Editing an antibody Fv against a DUF7480 protein

The target is a DUF7480 domain-containing protein from Enterobacteriaceae, and the sequence used here may be just one domain of it. The site is a surface of strands and neighbouring loops, where serines sit among tyrosines and charged side chains.

Target sequence: MQFDETASVYSSGDDVCFSIASSDGYRLYDIAINLRGTPPKDKKFIFNPALIISDGRLCISPSFYRFADDGEFIVEYLLVSNTNKDDRVARKIVVGVGMKNKRAYNLQLTDREIARPYGELSPQ

Starting antibody Fv: VH: QVQLQESGAGLVKPSETLSLTCGVAGGSISSDNWSWIRQPPGKGLEWIGEILQAQVANYNPSLKSRVTISVDTSKSQFSLKLSSVTAADTAVYYCARVENTEEKPQVIDYWGQGTLVTVSS VL: DIQMTQSPSILSASVGDRVTITCRASQSISNRLAWYQQKPGKAPTLVIYDASTLQSGVPSRFSGTESGTEFTLTISSLQPDDFATYYCQQSYDYPWTFGQGTKLEIK

A model of the two together, with the target as the first chain:
């Protein structure tokens, strides 16, 4: 019953970072990083990843995952409340990540890639 | 074509808050990245920070305790506040767009004309 | 913080000269370097990004190169309009930092 959020992506050093609005009180429950177009049955998820949200940022070092240059990726992660275990307060974030000259930029997501409320624009 | 225009008081007293606004035309305030850069008279450029898609700001650590960048999407504006100013904060302040696309990832590509702020008793 | 050191601080040259301005990063920054031109009383304008990519509308006499942590801006045949101060800037890591500038003066 929950729509997906998205985030801006940027590079900091060799890290690929995501800006996350209203991140206080949440922790990362899982993350999936896959090439764009990966069938759902082939997607790889990492539960309880060793990643921390700091100052509204989630940064992924190349030692955790290497975003290949000229690649396109879909990054999906679930944020859960540190104090409230109710799944209805969990937040799913979906981000399109493009790489060019070793720098990350946002890809515009399609309706098949992100769940949006009725009436919101989607780039088909 | 993006157009940027700084506005705000040109004279600020020591210990007070410097406050500037940048009006944006020809861009999308909520989907682009925006930055403030300053240049003391006769000196070089200093990056103050940027705000990412109206959400989260990255600040120069030398200023982080005193600086806030924010967005007013209804007015197509973003703002700079710098608290507890001293004479060392006298500078021309520029607002700018940071493009983050396949063609120009994390590139400052448009600058406002700049506005001088003098910190003086 | 990544320090960007430009040389020379002041460069005097004649119209038609080939000039080169150098910028050295205090660590590897990949190709994440831009060059800006600033004329007196004006805002900086982008010349080169990604070390060597020419911004749209910039004359082809401008070019950029990199070798390790050293970056160059070259003007192959200096024109009167090129009188300005030039700054390099890294965008590899926060805070983004600028070189101290090179003032290009016409002899």
């Amino acid at each position: 019953m929950q729509f997906d959020e998205t985030a801006s992506v940027y590079s900091s050093g060799d890290d690929v970072c995501f800006s996350i609005a209203s991140s206080d009180g949440y922790r990362l429950y899982d993350i999936a990083i896959n090439l764009r177009g990966t069938p759902p049955k082939d997607k790889k998820f990492i539960f309880n990843p060793a990643l921390i949200i700091s100052d509204g940022r989630l940064c992924i070092s190349p030692s955790f995952y290497r975003f290949a240059d000229d690649g396109e990726f879909i990054v999906e992660y679930l944020l859960v409340s540190n104090t409230n275990k109710d799944d209805r307060v969990a937040r799913k974030i979906v981000v399109g990540v493009g790489m060019k000259n070793k720098r990350a930029y946002n890809l515009q997501l399609t309706d098949r890639e992100i769940a949006r409320p009725y009436g919101e624009l989607s780039p088909q | 074509q993006v157009q940027l225009q700084e506005s705000g008081a040109g004279l600020v007293k020591p210990s007070e808050t410097l406050s500037l606004t940048c009006g944006v035309a020809g861009g999308s305030i909520s989907s682009d990245n925006w930055s403030w850069i300053r240049q003391p008279p006769g000196k070089g450029l200093e990056w103050i920070g940027e705000i990412l898609q109206a959400q989260v700001a990255n600040y120069n650590p030398s200023l982080k305790s005193r600086v806030t960048i924010s967005v007013d999407t209804s007015k197509s504006q973003f703002s700079l506040k710098l608290s507890s100013v001293t004479a060392a904060d006298t500078a021309v302040y520029y607002c700018a767009r940071v493009e983050n696309t396949e063609e120009k990832p994390q590139v400052i590509d448009y600058w406002g004309q700049g506005t001088l702020v003098t910190v003086s008793s | 913080d990544i320090q960007m050191t430009q040389s020379p601080s002041i460069l005097s040259a004649s119209v038609g000269d080939r000039v080169t301005i150098t910028c050295r990063a205090s660590q590897s920054i990949s190709n994440r370097l831009a060059w800006y031109q600033q004329k007196p009383g004006k805002a900086p304008t982008l010349v080169i990004y990604d070390a060597s990519t020419l911004q749209s509308g910039v004359p082809s006499r401008f070019s950029g190169t990199e070798s390790g942590t050293e970056f160059t801006l070259t003007i192959s045949s200096l024109q009167p309009d090129d009188f300005a101060t030039y700054y390099c800037q890294q965008s590899y890591d926060y805070p983004w930092t600028f070189g101290q500038g090179t003032k290009l003066e016409i002899k």

All structures and changes in binding described here come from computer prediction, and none is measured in an experiment. Binder residues carry H: for the heavy chain or L: for the light chain, and residues without a prefix belong to the target. Numbering is sequential along each chain and follows no antibody scheme.

At the start, CDR-H2 lies against target Ser8, Tyr10, Ser19 and Arg57, and CDR-H3 reaches Ser11, Arg103 and Tyr105. CDR-L1 and CDR-L2 also meet Arg103, while CDR-L3 covers Ser12 to Asp14. Each variant is made from, and compared with, the best design so far, called the template.

Q: What happens when H:Val56 to Ile is paired with L:Tyr94 to Leu?

A: The modelled interface deteriorates sharply, and the starting design remains the template. H:Val56 in CDR-H2 rests on target Ser19 and Ile20, and L:Tyr94 in CDR-L3 on Tyr10 and Ser12. The variant cannot be placed reliably, so its contacts are unknown. Isoleucine may crowd its neighbours, or leucine may be a poor substitute for an aromatic ring, but the pair does not separate these possibilities.

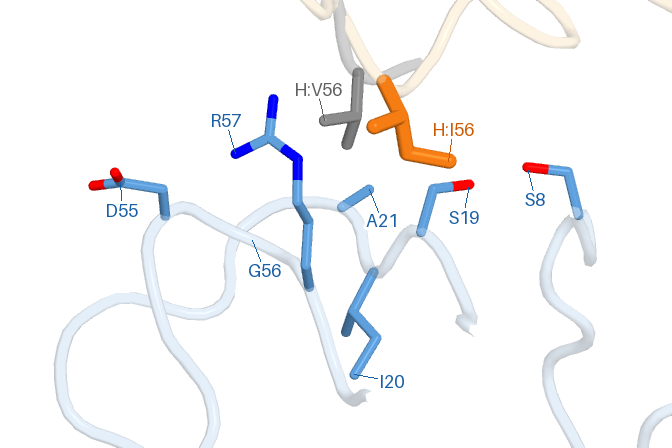
H:Val56 to Ile is overlaid on the template's pose, with the old side chain gray, the new one orange, and target residues including Ser19, Ile20 and Arg57 blue. In every panel, a dashed line is a polar contact in that particular model; some don't hold up in repeat predictions, and the text doesn't count them.

Q: How does L:Asn31 to Ile, in CDR-L1, fare alone?

A: It brings a large predicted loss and is dropped. The asparagine only grazes target Asn101 and Arg103, and the variant has no dependable pose, so contacts do not explain the size of the effect. A branched, nonpolar side chain may be ill suited to this polar spot.

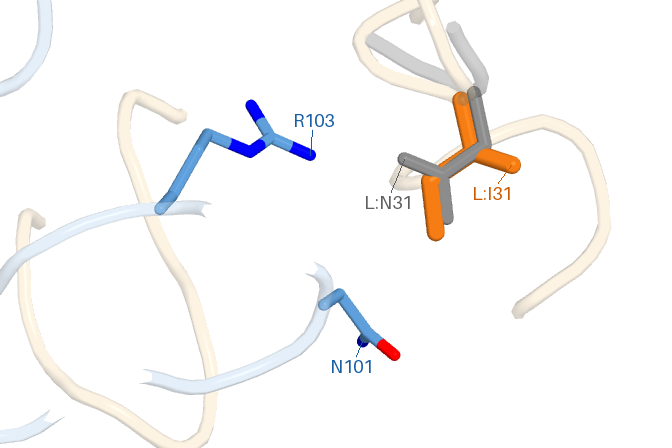
L:Asn31 to Ile is overlaid on the template's pose beside target Asn101 and Arg103.

Q: What about H:Asn58 to Thr, H:Gln106 to Ser and L:Asp50 to Asn together?

A: They are expected to hurt badly, and none is kept. In the template, H:Asn58 in CDR-H2 hydrogen bonds to target Arg57, H:Gln106 in CDR-H3 bonds to the Ser11 backbone, and L:Asp50 in CDR-L2 forms a salt bridge with Arg103. The variant's placement is uncertain. Serine has less reach than glutamine and asparagine lacks the charge for a salt bridge, so either could contribute, though no edit is isolated.

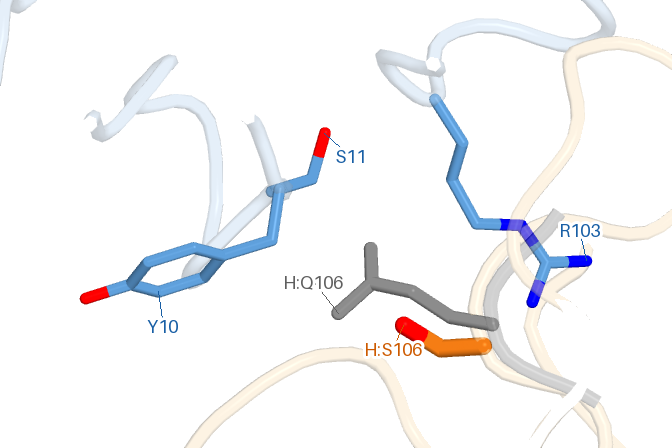
H:Gln106 to Ser is superimposed on the template's pose near target Tyr10, Ser11 and Arg103.

Q: What follows from H:Ala54 to Gly with L:Asn31 to Ile?

A: The predicted loss is large, and the template stands. H:Ala54 in CDR-H2 has no lasting target contact, and no trustworthy pose emerges for the variant. The light chain edit fares similarly alone, so it is enough to account for the result.

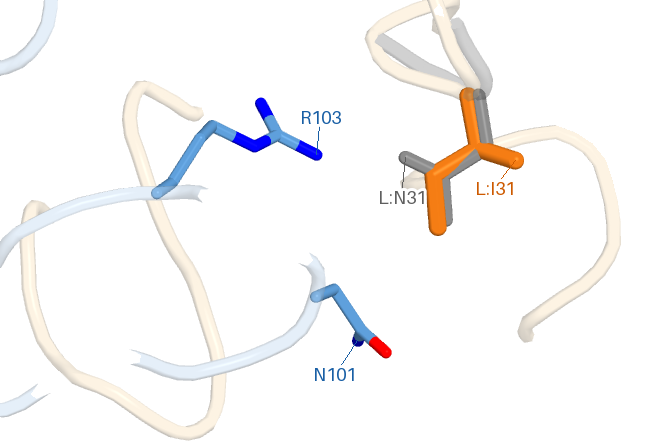
L:Asn31 to Ile from this variant is laid onto the template's pose with target Asn101 and Arg103.

Q: How do H:Asn100 to Ile and L:Tyr94 to Leu compare with the template?

A: The modelled interface deteriorates greatly, so both are discarded. H:Asn100 in CDR-H3 lies against target Tyr105 and hydrogen bonds to the Val9 backbone, a bond an isoleucine side chain cannot make. The new arrangement is too uncertain to read. Both variants carrying L:Leu94 fare poorly, which casts suspicion on that edit without isolating it.

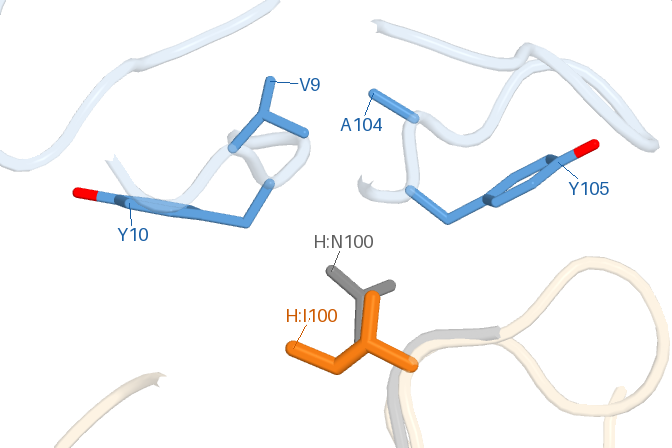
H:Asn100 to Ile is shown with target Val9, Tyr10, Ala104 and Tyr105.

Q: What does H:Ala54 to Gly do by itself?

A: The prediction is essentially unchanged, and the template keeps alanine. Neither residue holds a steady contact with the target, so the methyl group seems dispensable here. This also points to L:Asn31 to Ile as the cause of the loss when the two are combined.

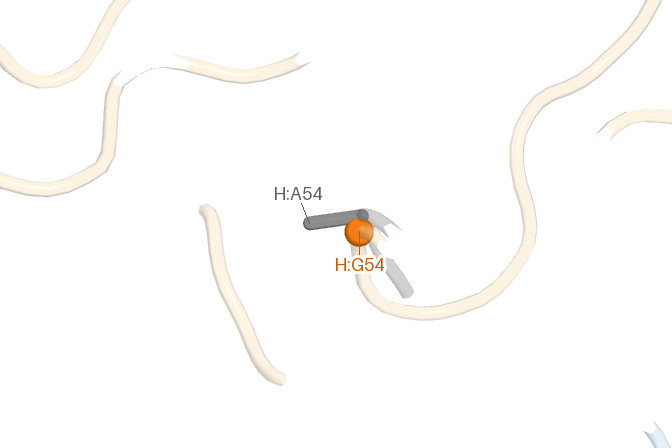
H:Ala54 to Gly is shown with no target residue near enough to draw.

Q: And if H:Asn58 to Gln accompanies L:Asn31 to Ile?

A: The pair is expected to hurt severely and is set aside. Without a reliable pose, there is no telling whether the longer amide at H:58 keeps the hydrogen bond to target Arg57. Since L:Ile31 gives a large predicted loss by itself, this variant says little about the glutamine.

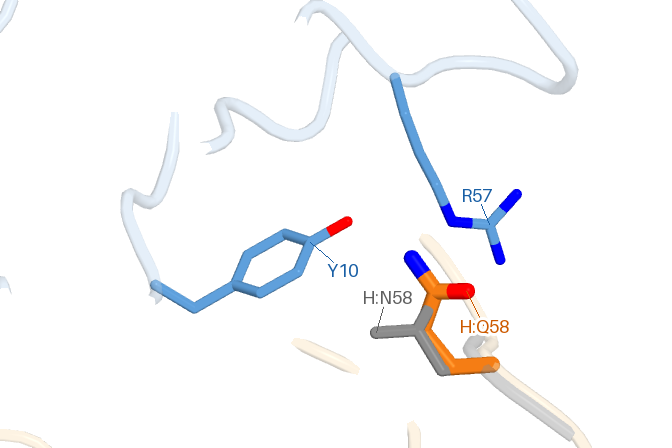
H:Asn58 to Gln is superimposed on the template's pose beside target Tyr10 and Arg57.

Q: What comes of H:Asn58 to Ala with L:Asn31 to Gln?

A: The modelled interface holds about level, and neither edit is adopted. H:Ala58 gives up the hydrogen bond to target Arg57 and merely brushes it, L:Gln31 grazes Arg103, and L:Tyr94 loses its contact with Ser12. The bond from H:Asn58 therefore looks inessential. Glutamine retains an amide, which may be why it is tolerated at L:31 where isoleucine is not.

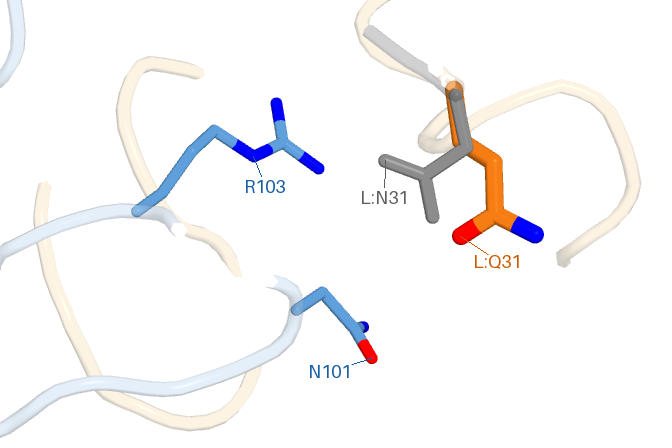
L:Asn31 to Gln is shown next to target Asn101 and Arg103.

Q: What is the effect of H:Asn58 to Ile with H:Pro105 to Ile?

A: The modelled interface improves, and this variant becomes the template. H:Ile58 trades the hydrogen bond to target Arg57 for packing against Tyr10 and Arg57, and the backbone bond from H:Ala57 to Arg57 also goes. In CDR-H3, H:Pro105 rests on Arg103 and bonds to it through the backbone, whereas H:Ile105 lies across Lys100, Arg103 and Tyr105. Tyrosine rings and the carbon stems of lysine and arginine offer nonpolar surface, which plausibly suits both isoleucines, although their shares cannot be separated.

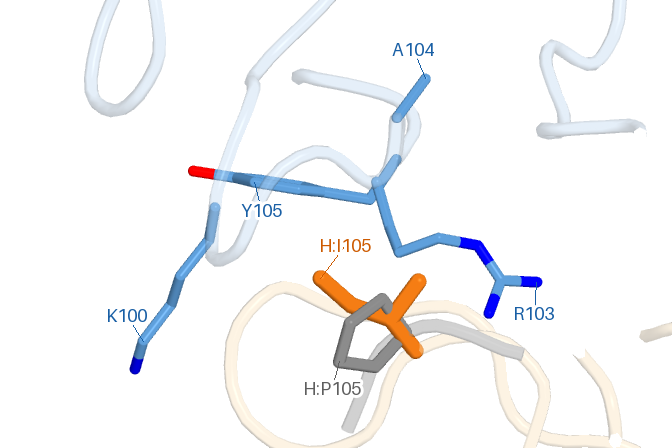
H:Pro105 to Ile is shown among target Lys100, Arg103, Ala104 and Tyr105.

Q: How does H:Glu102 to Pro, in CDR-H3, turn out?

A: It yields a predicted gain and is carried forward. Both side chains sit against target Tyr105, so the local contact does not explain the difference. Elsewhere, H:Gln53 gains a hydrogen bond to Ser8 and H:Asn100 loses its bond to the Val9 backbone. Proline restricts backbone motion and may favor a useful loop shape in this template.

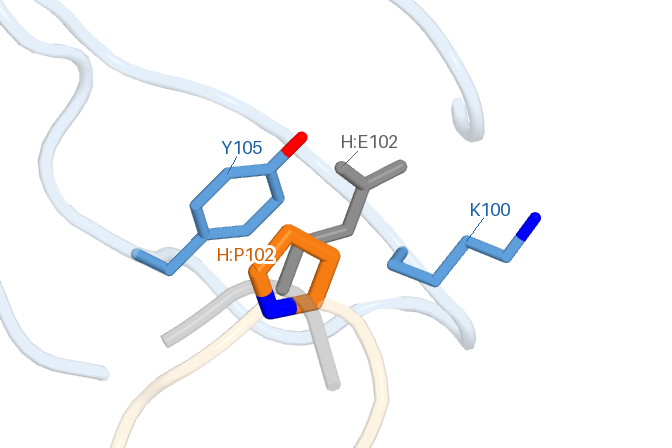
H:Glu102 to Pro is shown with target Lys100 and Tyr105.

Q: What happens with H:Asp32 to Tyr and L:Arg32 to Ser?

A: Together they are expected to help, and both enter the template. L:Arg32 in CDR-L1 bonds to the backbone of target Lys102 but also presses a positive charge against Arg103. L:Ser32 instead hydrogen bonds to Arg103, so relief of repulsion is a reasonable explanation. In CDR-H1, neither residue at H:32 contacts the target consistently, though an indirect contribution is possible. CDR-H2 also gains packing, with H:Leu52 on Ser19, H:Ala54 on Ala21 and H:Val56 on Gly56.

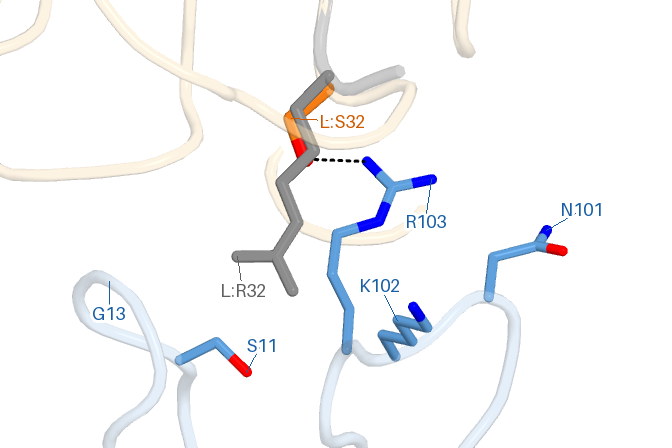
L:Arg32 to Ser is shown with target Ser11, Gly13, Asn101, Lys102 and Arg103.

Q: What about H:Gln106 to Met, L:Asn31 to Trp and L:Asp93 to His?

A: The modelled interface deteriorates steeply, and all three are rejected. H:Met106 leans on target Tyr10 in place of bonding to the Ser11 backbone. L:Asn31 hydrogen bonds to Arg103 in this template, whereas tryptophan only skims Asn101. In CDR-L3, L:His93 stays against Gly13 but lacks aspartate's bonds to Ser12 and the Gly13 backbone. The newly gained CDR-H2 packing disappears too. The missing hydrogen bonds probably matter, but no single edit can be blamed.

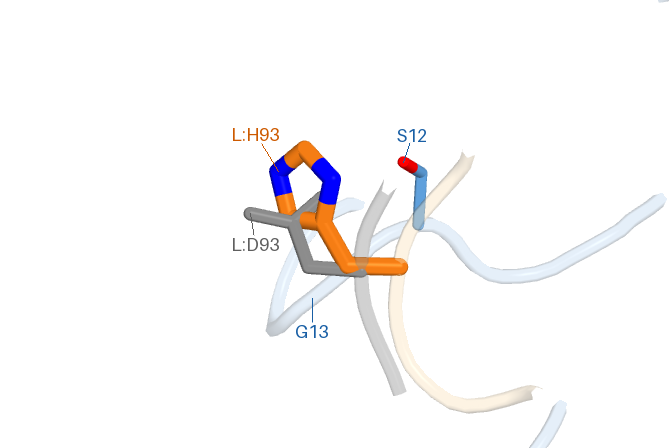
L:Asp93 to His is shown beside target Ser12 and Gly13.

Q: How do H:Gln55 to Gly, H:Val56 to Ser and H:Glu99 to Pro fare together?

A: A predicted gain makes this variant the template. H:55 in CDR-H2 and H:99 in CDR-H3 have no persistent target contact before or after. H:Val56 rests on target Ser19, Gly56 and Arg57, while serine just brushes Ser19. H:Leu52 shifts from Ser19 to Ser8, H:Ala54 shifts from Ala21 to Ala7, and H:Gln53 adds a backbone hydrogen bond to Ser8. The bond from H:Asn100 to Val9, which comes and goes between models, is lost. Smaller residues may let CDR-H2 settle toward Ser8, though the proline could also contribute.

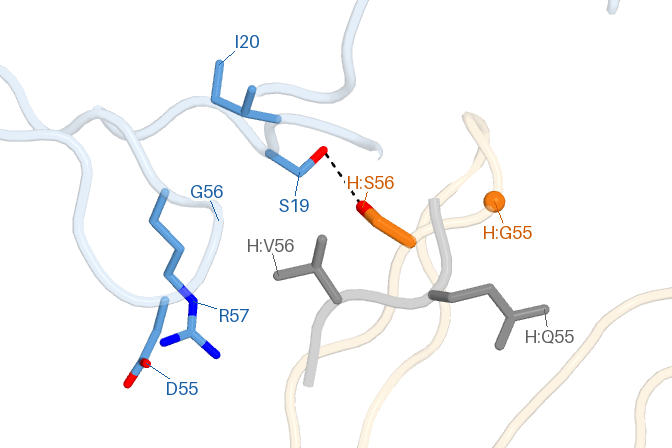
H:Val56 to Ser and H:Gln55 to Gly are shown with target Ser19, Ile20, Asp55, Gly56 and Arg57.

Q: What results from H:Ser56 to Gly, H:Ile58 to Asn and H:Pro102 to Glu?

A: The prediction hardly moves, so the template is retained. H:Gly56 grazes target Ser19 as serine does. H:Asn58 keeps the packing against Tyr10 and adds hydrogen bonds to Tyr10 and Arg57, while H:Glu102 touches Lys100 as well as Tyr105. L:Ser32 regains a bond to Arg103 that the template lacks. Two earlier edits are reversed at no evident net cost, suggesting that neither is essential in this setting.

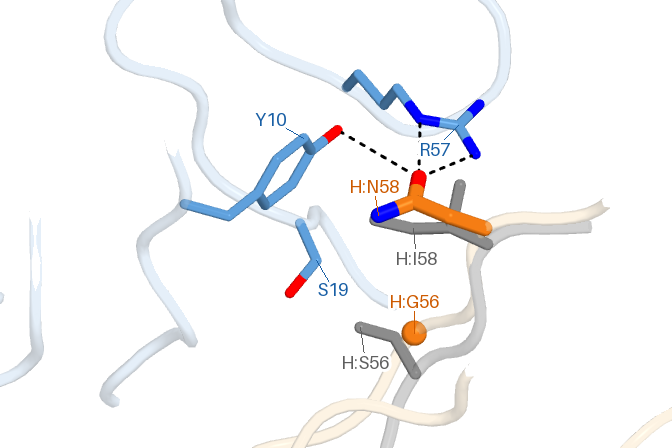
H:Ile58 to Asn and H:Ser56 to Gly are shown with target Tyr10, Ser19 and Arg57.

The best design overall carries H:Tyr32, H:Gly55, H:Ser56, H:Ile58, H:Pro99, H:Pro102, H:Ile105 and L:Ser32. It shows a large predicted gain over the start, and its interface is modelled with confidence.

Final antibody Fv: VH: QVQLQESGAGLVKPSETLSLTCGVAGGSISSYNWSWIRQPPGKGLEWIGEILQAGSAIYNPSLKSRVTISVDTSKSQFSLKLSSVTAADTAVYYCARVPNTPEKIQVIDYWGQGTLVTVSS VL: DIQMTQSPSILSASVGDRVTITCRASQSISNSLAWYQQKPGKAPTLVIYDASTLQSGVPSRFSGTESGTEFTLTISSLQPDDFATYYCQQSYDYPWTFGQGTKLEIK

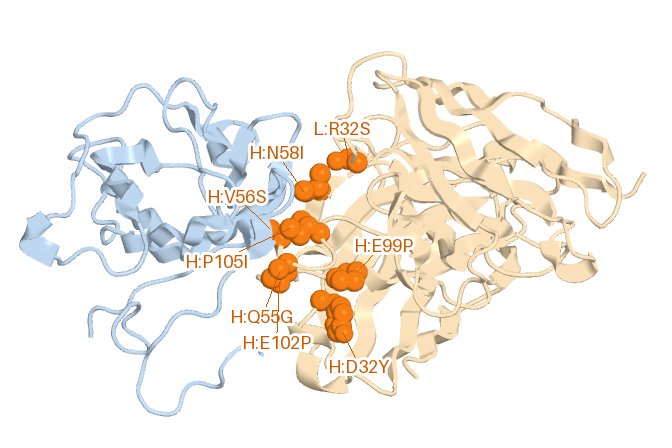
The whole final complex is shown with the target pale blue, the binder pale orange, and side chains that differ from the start as orange spheres.

For this target, the predictions favor surrounding Arg103 with compatible partners: an acid at L:50, an amide at L:31, and a small neutral residue in place of arginine at L:32. They also favor packing against the two target tyrosines, with H:Leu52, H:Ile58 and L:Tyr94 on Tyr10, and H:Asn100, H:Pro102 and H:Ile105 on Tyr105. H:58 and H:102 appear to accept polar alternatives as well.

Around that packing, the favored design keeps hydrogen bonds from H:Gln106 to Ser11, from L:Tyr92 and L:Asp93 to the stretch from Ser12 to Asp14, and from H:Asn100 to Asn106, plus a salt bridge from H:Lys64 to Asp55. Small residues at H:55 and H:56 accompany backbone bonds from CDR-H2 to Ser8. The clearest thing to avoid, according to the predictions, is isoleucine at L:31. Removing the ring at L:94 or replacing the polar groups at H:100, H:106, L:50 and L:93 also looks risky, although that evidence comes only from combined edits.